The binder covers a patch of human FDXACB1 (ferredoxin-fold anticodon-binding domain-containing protein 1) made up of a lysine-bearing loop, the acidic start of a helix, and neighboring strands with several hydrophobic side chains.

Target sequence: LYPPCYVHDVSFWIDQKKGFDELEFHTVARAVSQDTIISIQFLSRFQHPKTQQVSLCYRLTYQTCDKALTQQQVASMQSQFRKEIQQHLYVIPR

Starting antibody Fv: VH: QVQLVQSGAEVKKPGATVKISCKVSGYTFDDYYMHWVQQAPGKGLEWMGRVDPEDGQTKYDPKFQGRVTITADTSTDTAYMELSSLRSEDTAVYYCARDYYPDINHKRYFDYWGQGTLVTVSS VL: DIVMTQSPDSLAVSLGERATINCKSSQSVLARPDNKNYLAWYQQKPGQPPKLLIYYASTRESGVPDRFSGSGSGTDFTLTISSLQAEDVAVYYCQQYYGHPTFGQGTKLEQL

Predicted complex (target, then binder):
Amino acid sequence: LYPPCYVHDVSFWIDQKKGFDELEFHTVARAVSQDTIISIQFLSRFQHPKTQQVSLCYRLTYQTCDKALTQQQVASMQSQFRKEIQQHLYVIPR
Amino acid sequence: QVQLVQSGAEVKKPGATVKISCKVSGYTFDDYYMHWVQQAPGKGLEWMGRVDPEDGQTKYDPKFQGRVTITADTSTDTAYMELSSLRSEDTAVYYCARDYYPDINHKRYFDYWGQGTLVTVSS
Amino acid sequence: DIVMTQSPDSLAVSLGERATINCKSSQSVLARPDNKNYLAWYQQKPGQPPKLLIYYASTRESGVPDRFSGSGSGTDFTLTISSLQAEDVAVYYCQQYYGHPTFGQGTKLEQL
């Protein structure tokens, strides 16, 4: 029927002075995965009660139109995505 | 009381460079981004770029990239905008504007503005 | 870039009457992490810098009279002046800050 679908969550602390650029987050996701990420869903916001640091969590859904992705290919894309958001968005992955 | 006070009006020839200052008082300069906005005569507002005074990091609109330099001097609580290779279409009022309220995304709405600096570029 | 389009370009309203200014963005400015519309409204009188009226689409800045209100979500936004005063004659701008800042072209509000 359809190729398998992989779901991975990413969470990270934001730099509250620099701010979080949600549009750039989507841009990085599409670039790293070459549009294999078909859905990006915001899941949660957490503010640490003592430090006031803010963490965000997003759900990424990986799927292609016509060829099955392997779990290893998706894990590689997810790992690269985590590195790229740290470099481009001033976030600290959790 | 927050104040942003800009340097005075300037008349320049095409090809010249202008540097406008924006001196702040009434708040901690390092804690807020400083933005610059262009308004040509009878026209709307156009964002040029911003600087983080704490570390000097900048971001520019592509329209001005390569011609604009925005800086901050925390020892004098003064931001600067320098625009080079001036053209007649650069005739405009230039504003400095402060942003920051704590939020999750970039801090880009402007709660305090300077009085504006008219730059006239004429041959 | 997120393009901001205002309508009308100019508007004449009698004192005490309602004025309505519309702003449309080329894409949603609703930020999902905090569920807020990153949309601001400014008033600019001749020879003066812009003055912030509304942020987060509907939150009035301190010191702004309650006759000013903002509404809308996503891509369609409205600034309403419930009962026009003479000092409200100005140019009004919407501005999004979900991406890098962009402004609408402005709406000139005149006294009829």

All structures here are models, so every effect on binding is predicted rather than measured. H: and L: mark the binder's heavy and light chains, each numbered sequentially, and unprefixed residues belong to the target.

Initially, the carboxylates of CDR-H2 pair with Lys17 and Lys18, CDR-H3 lies along the same loop, and the light chain gathers around Glu22. Each mutant is built on and compared with the incumbent, the best design so far.

## Mutant 1: H:I104Q

H:I104Q probably ranks worse and is set aside. In CDR-H3, isoleucine rests against Ile14 and Arg45 and shares a backbone hydrogen bond with Phe20. Glutamine instead touches Gln16 and hydrogen-bonds to Arg45, which may not repay the lost nonpolar contact and backbone pairing.

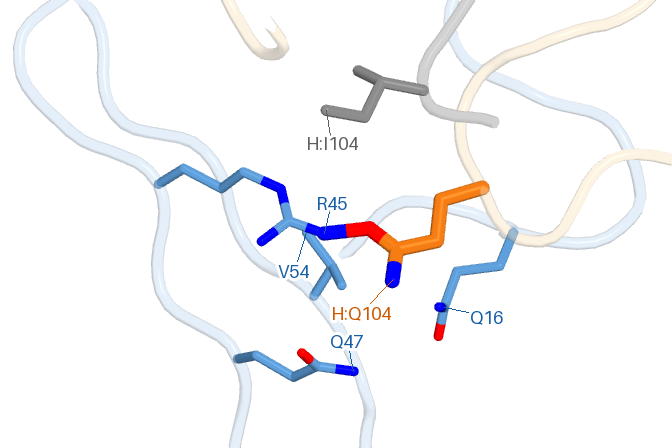
H:I104Q near Gln16, Arg45 and Val54, with the old side chain gray, the new one orange and target residues blue. Throughout, dashed lines are the polar contacts of just the one model drawn; some don't hold up in repeat predictions, and the text doesn't count them.

## Mutant 2: H:H106Y and L:A31Y

Together, H:H106Y and L:A31Y come out slightly ahead in the prediction, and both are kept. H:Tyr106 lies against Gly19, as histidine did. In CDR-L1, alanine only grazed Glu22, whereas L:Tyr31 covers Phe20 and Glu22 and hydrogen-bonds to the Phe20 backbone. Filling that space plausibly helps, though neither mutation is tested alone.

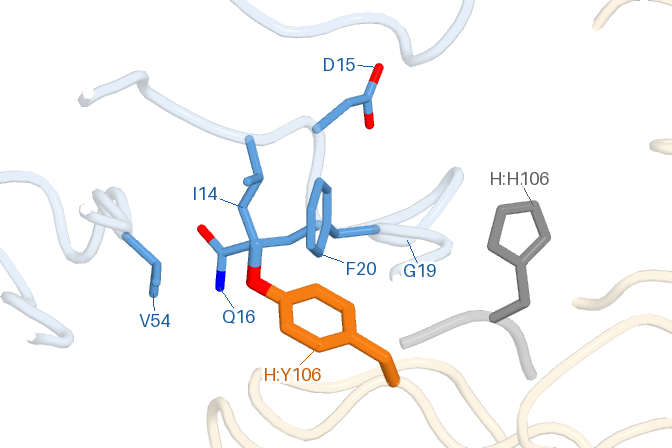
H:H106Y with Ile14, Gln16, Gly19 and Phe20.

## Mutant 3: H:Y106T

H:Y106T scores far below the incumbent. Tyrosine covered Gly19, but with threonine the binder cannot be placed reliably. Glycine leaves the backbone exposed, and a flat ring may cover it better than a short, branched side chain.

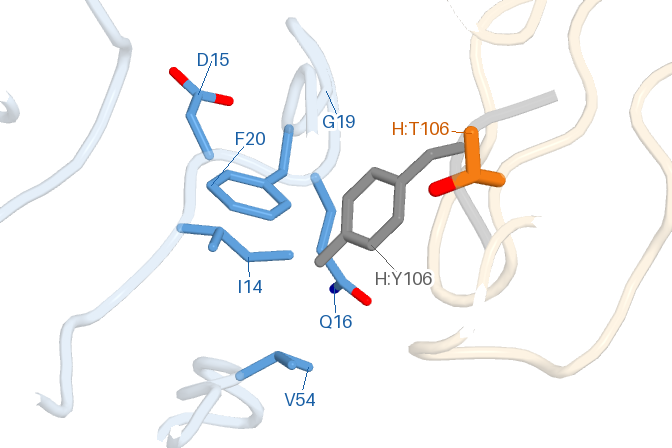
H:Y106T with Gln16, Gly19 and Phe20.

## Mutant 4: L:R32M

L:R32M is predicted to diminish binding sharply. Arginine lay against Glu22 and Phe42, while the methionine mutant has no dependable docking geometry. Methionine is similarly long but nonpolar, which suggests that a polar group matters beside this glutamate.

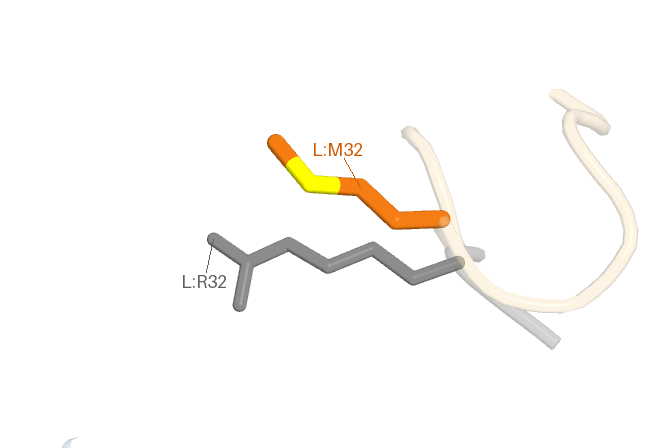
L:R32M, with no target residue near enough to draw.

## Mutant 5: H:Y106H and L:P33S

Combining H:Y106H with L:P33S ranks far worse. The tyrosine contacted Gly19, and the proline sat against Phe42 and Leu56. After the change, the whole binding arrangement is uncertain. Since the starting design accommodates H:His106, suspicion falls on losing the rigid, nonpolar proline, but the pair does not isolate it.

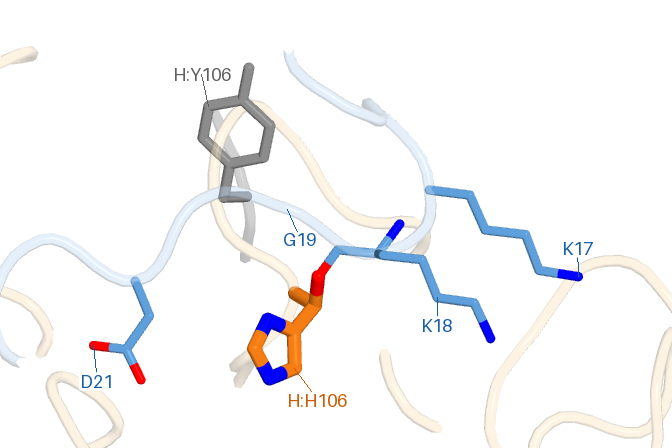
H:Y106H with Lys17, Lys18, Gly19 and Asp21.

## Mutant 6: H:K107W

With H:K107W the modelled interaction gets stronger, giving a new incumbent. Lysine had no lasting contact in the previous one, whereas tryptophan leans on Asp21 and hydrogen-bonds to it. Nearby, H:Tyr106 gains backbone pairing with Phe20 and contact with Tyr90, while H:Ile104 trades Val54 for Ile14. The indole, offering both a broad face and a hydrogen-bond donor, may help seat the whole loop.

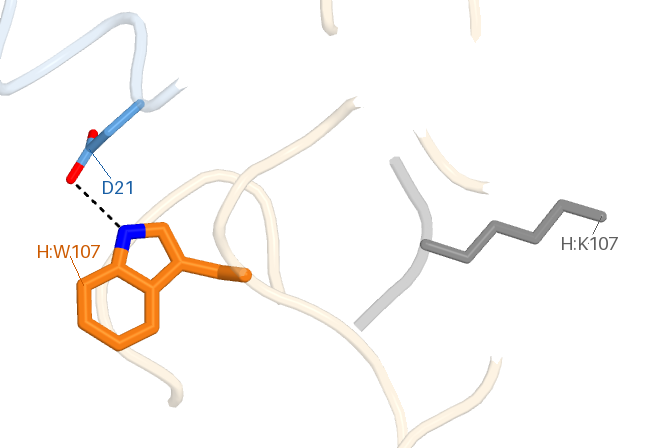
H:K107W beside Asp21.

## Mutant 7: H:N105D

H:N105D falls far behind in the prediction. Both side chains only brush the target loop, yet H:Tyr106 loses its Phe20 backbone bond and Tyr90 contact, and H:Tyr33 loses its bond to the Lys18 backbone. Although other contacts form, the added charge may unsettle how CDR-H3 sits.

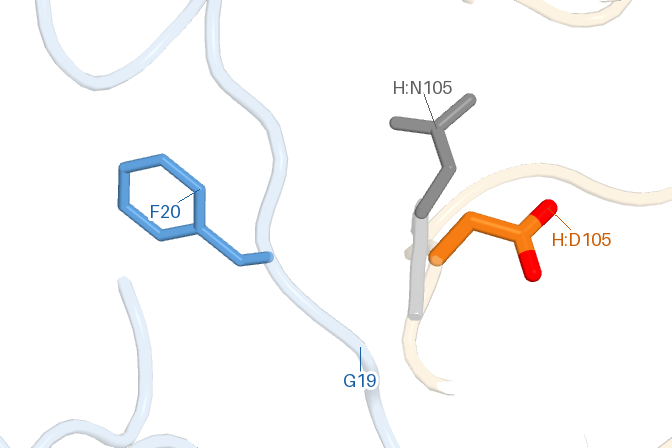
H:N105D beside Gly19 and Phe20.

## Mutant 8: H:R108S

H:R108S scores about level with the incumbent and is not adopted. Arginine's hydrogen bond to the Lys17 backbone disappears, and serine finds no regular partner. Among other shifts, H:Asp52 loses its salt bridge to Lys18 while H:Asp103 gains one to Arg45, so gains and losses may cancel.

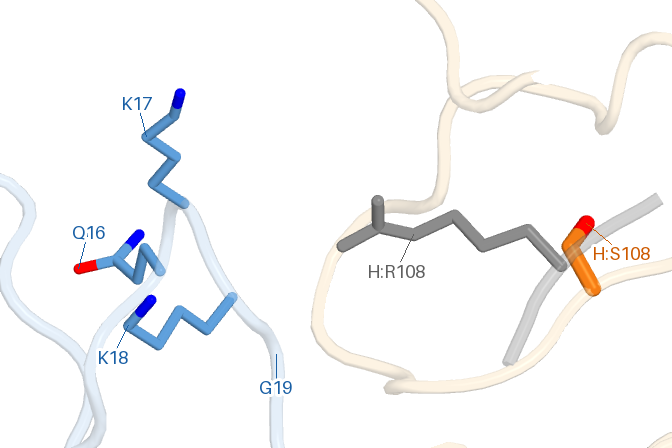
H:R108S with Gln16, Lys17, Lys18 and Gly19.

## Mutant 9: H:N105L

The modelled interaction gets much weaker with H:N105L. Asparagine only skimmed Gly19 and Phe20, yet leucine leaves no trustworthy model of the complex. Direct contacts do not explain this, but a bulky hydrophobic group may not suit the loop's shape.

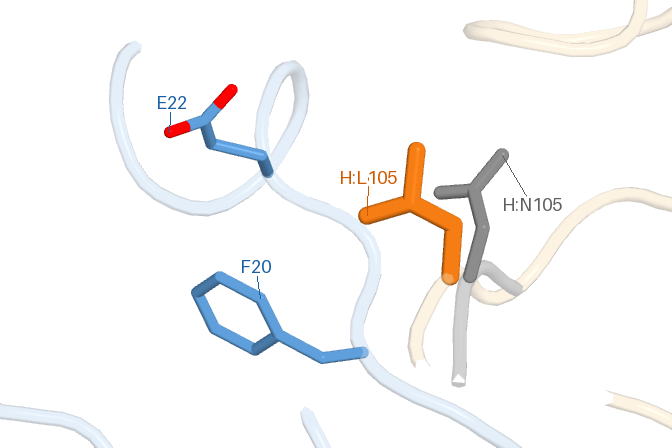
H:N105L with Phe20 and Glu22.

## Mutant 10: H:N105S

H:N105S ranks better and is carried forward. Like asparagine, serine hardly meets the target. Elsewhere, H:Asp103 forms a salt bridge with Arg45, H:Ile104 reaches Val54, and L:Tyr31 settles against Phe20. Given the aspartate and leucine results, a small, neutral, polar residue seems to let the surrounding residues fit best.

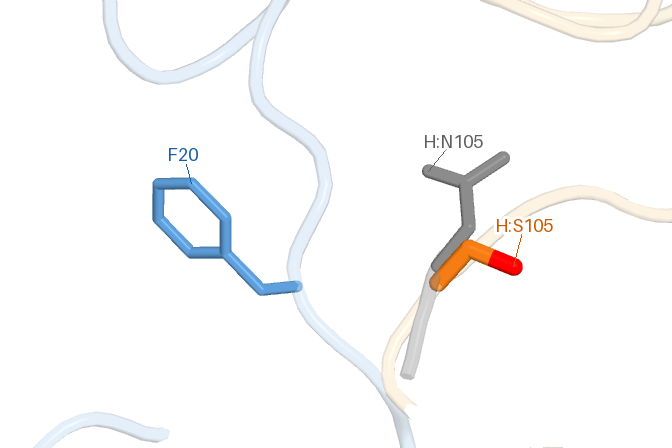
H:N105S beside Phe20.

## Mutant 11: L:R32H

L:R32H is predicted to boost binding and joins the incumbent. Histidine preserves the backbone hydrogen bond to Glu22 and the contacts with Glu22 and Phe42, then adds a side-chain hydrogen bond to Glu22. Its polar ring appears to suit both neighbors, supplying a donor that methionine lacks.

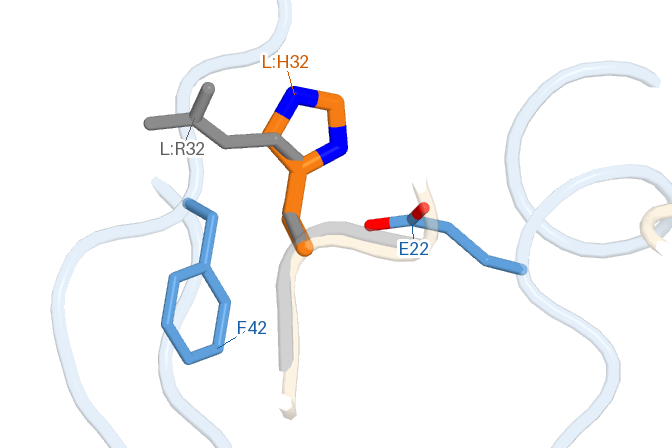
L:R32H with Glu22 and Phe42.

## Mutant 12: H:E54W

H:E54W comes out far behind in the prediction. This CDR-H2 glutamate lay along Lys17 and formed a salt bridge with it. With tryptophan, the binder's placement becomes doubtful. Lost charge pairing, added bulk or both could be responsible.

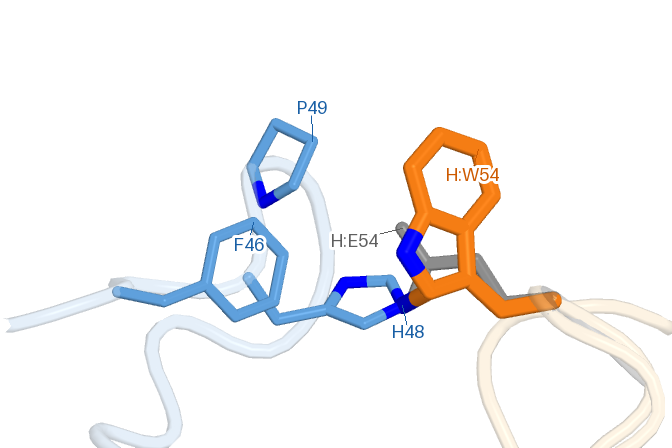
H:E54W with Phe46, His48 and Pro49.

## Mutant 13: L:H32W and L:Y98R

The pair L:H32W and L:Y98R scores below the incumbent. Tryptophan retains histidine's contacts except the side-chain hydrogen bond to Glu22. In CDR-L3, arginine still touches Leu23 but replaces tyrosine's hydrogen bond and packing at Glu22 with a salt bridge. L:Tyr31 and L:Pro33 also lose contact with Phe20. The new charge pair apparently cannot offset the looser fit, though each mutation's share is unknown.

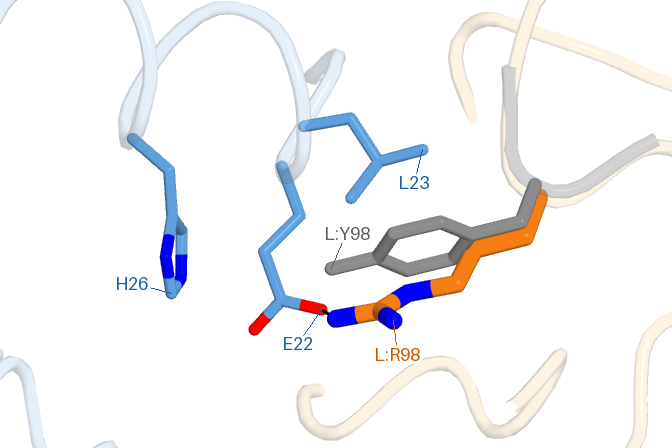
L:Y98R with Glu22, Leu23 and His26.

## Mutant 14: H:D52E and H:I104E

Introducing H:D52E and H:I104E makes the modelled interaction far weaker. H:Asp52 paired with Lys18, and H:Ile104 nestled among Ile14, Arg45 and Val54, but the mutant yields no convincing complex. A carboxylate may be costly in that largely nonpolar spot, and the longer acid at H:52 may misalign its salt bridge. The two effects cannot be separated.

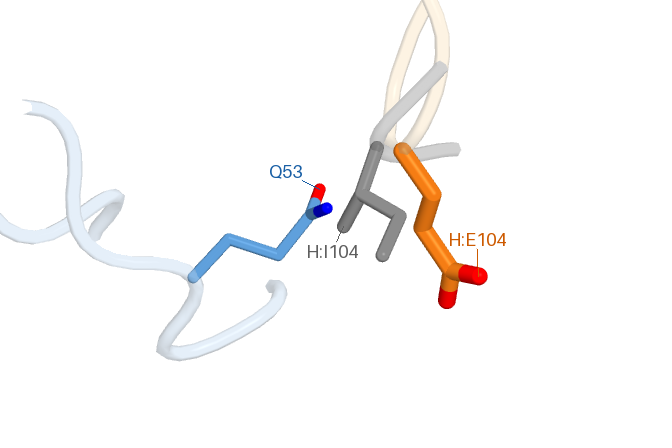
H:I104E with Gln53.

## Mutant 15: H:I104Y and L:Y98N

H:I104Y plus L:Y98N ranks worse, so the incumbent stands. H:Tyr104 keeps most of isoleucine's contacts and hydrogen-bonds to Arg45, but the Val54 contact and the H:Asp103 salt bridge to Arg45 vanish. The shorter L:Asn98 gives up Glu22 and scarcely reaches Leu23. Either mutation could account for the decline.

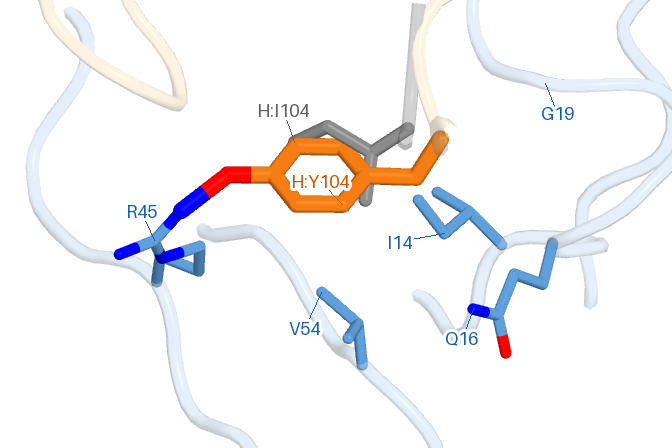
H:I104Y with Ile14, Arg45 and Val54.

## The resulting design

The best design overall carries H:N105S, H:H106Y, H:K107W, L:A31Y and L:R32H. It ranks far better than the start, and its interface is modelled with confidence.

Final sequence: VH: QVQLVQSGAEVKKPGATVKISCKVSGYTFDDYYMHWVQQAPGKGLEWMGRVDPEDGQTKYDPKFQGRVTITADTSTDTAYMELSSLRSEDTAVYYCARDYYPDISYWRYFDYWGQGTLVTVSS VL: DIVMTQSPDSLAVSLGERATINCKSSQSVLYHPDNKNYLAWYQQKPGQPPKLLIYYASTRESGVPDRFSGSGSGTDFTLTISSLQAEDVAVYYCQQYYGHPTFGQGTKLEQL

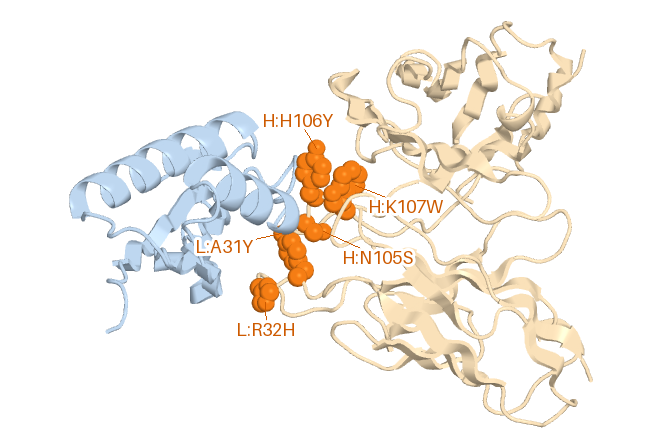
The final complex, with the target pale blue, the binder pale orange and side chains that differ from the start as orange spheres.

Against this target, the predictions favor acids facing the basic residues: H:Glu54 for Lys17, H:Asp52 and H:Asp55 for Lys18, and H:Asp103 for Arg45. In CDR-H3 they favor hydrophobic isoleucine at H:104, small neutral serine at H:105, a ring over Gly19 at H:106, and tryptophan beside Asp21 at H:107, with backbone pairing to Phe20 preserved. H:108 accepts either arginine or serine.

In the light chain, the preferred arrangement surrounds Glu22 with hydrogen-bonding rings (L:Tyr31, L:His32 and L:Tyr98) and sets L:Pro33 against Phe20, Phe42 and Leu56.

The predictions argue against aspartate or leucine at H:105, threonine at H:106, tryptophan at H:54, methionine at L:32 and, less firmly, polar replacements at H:104. Replacing H:Asp52, L:Pro33 or L:Tyr98 also looks risky, although that evidence comes only from paired mutations.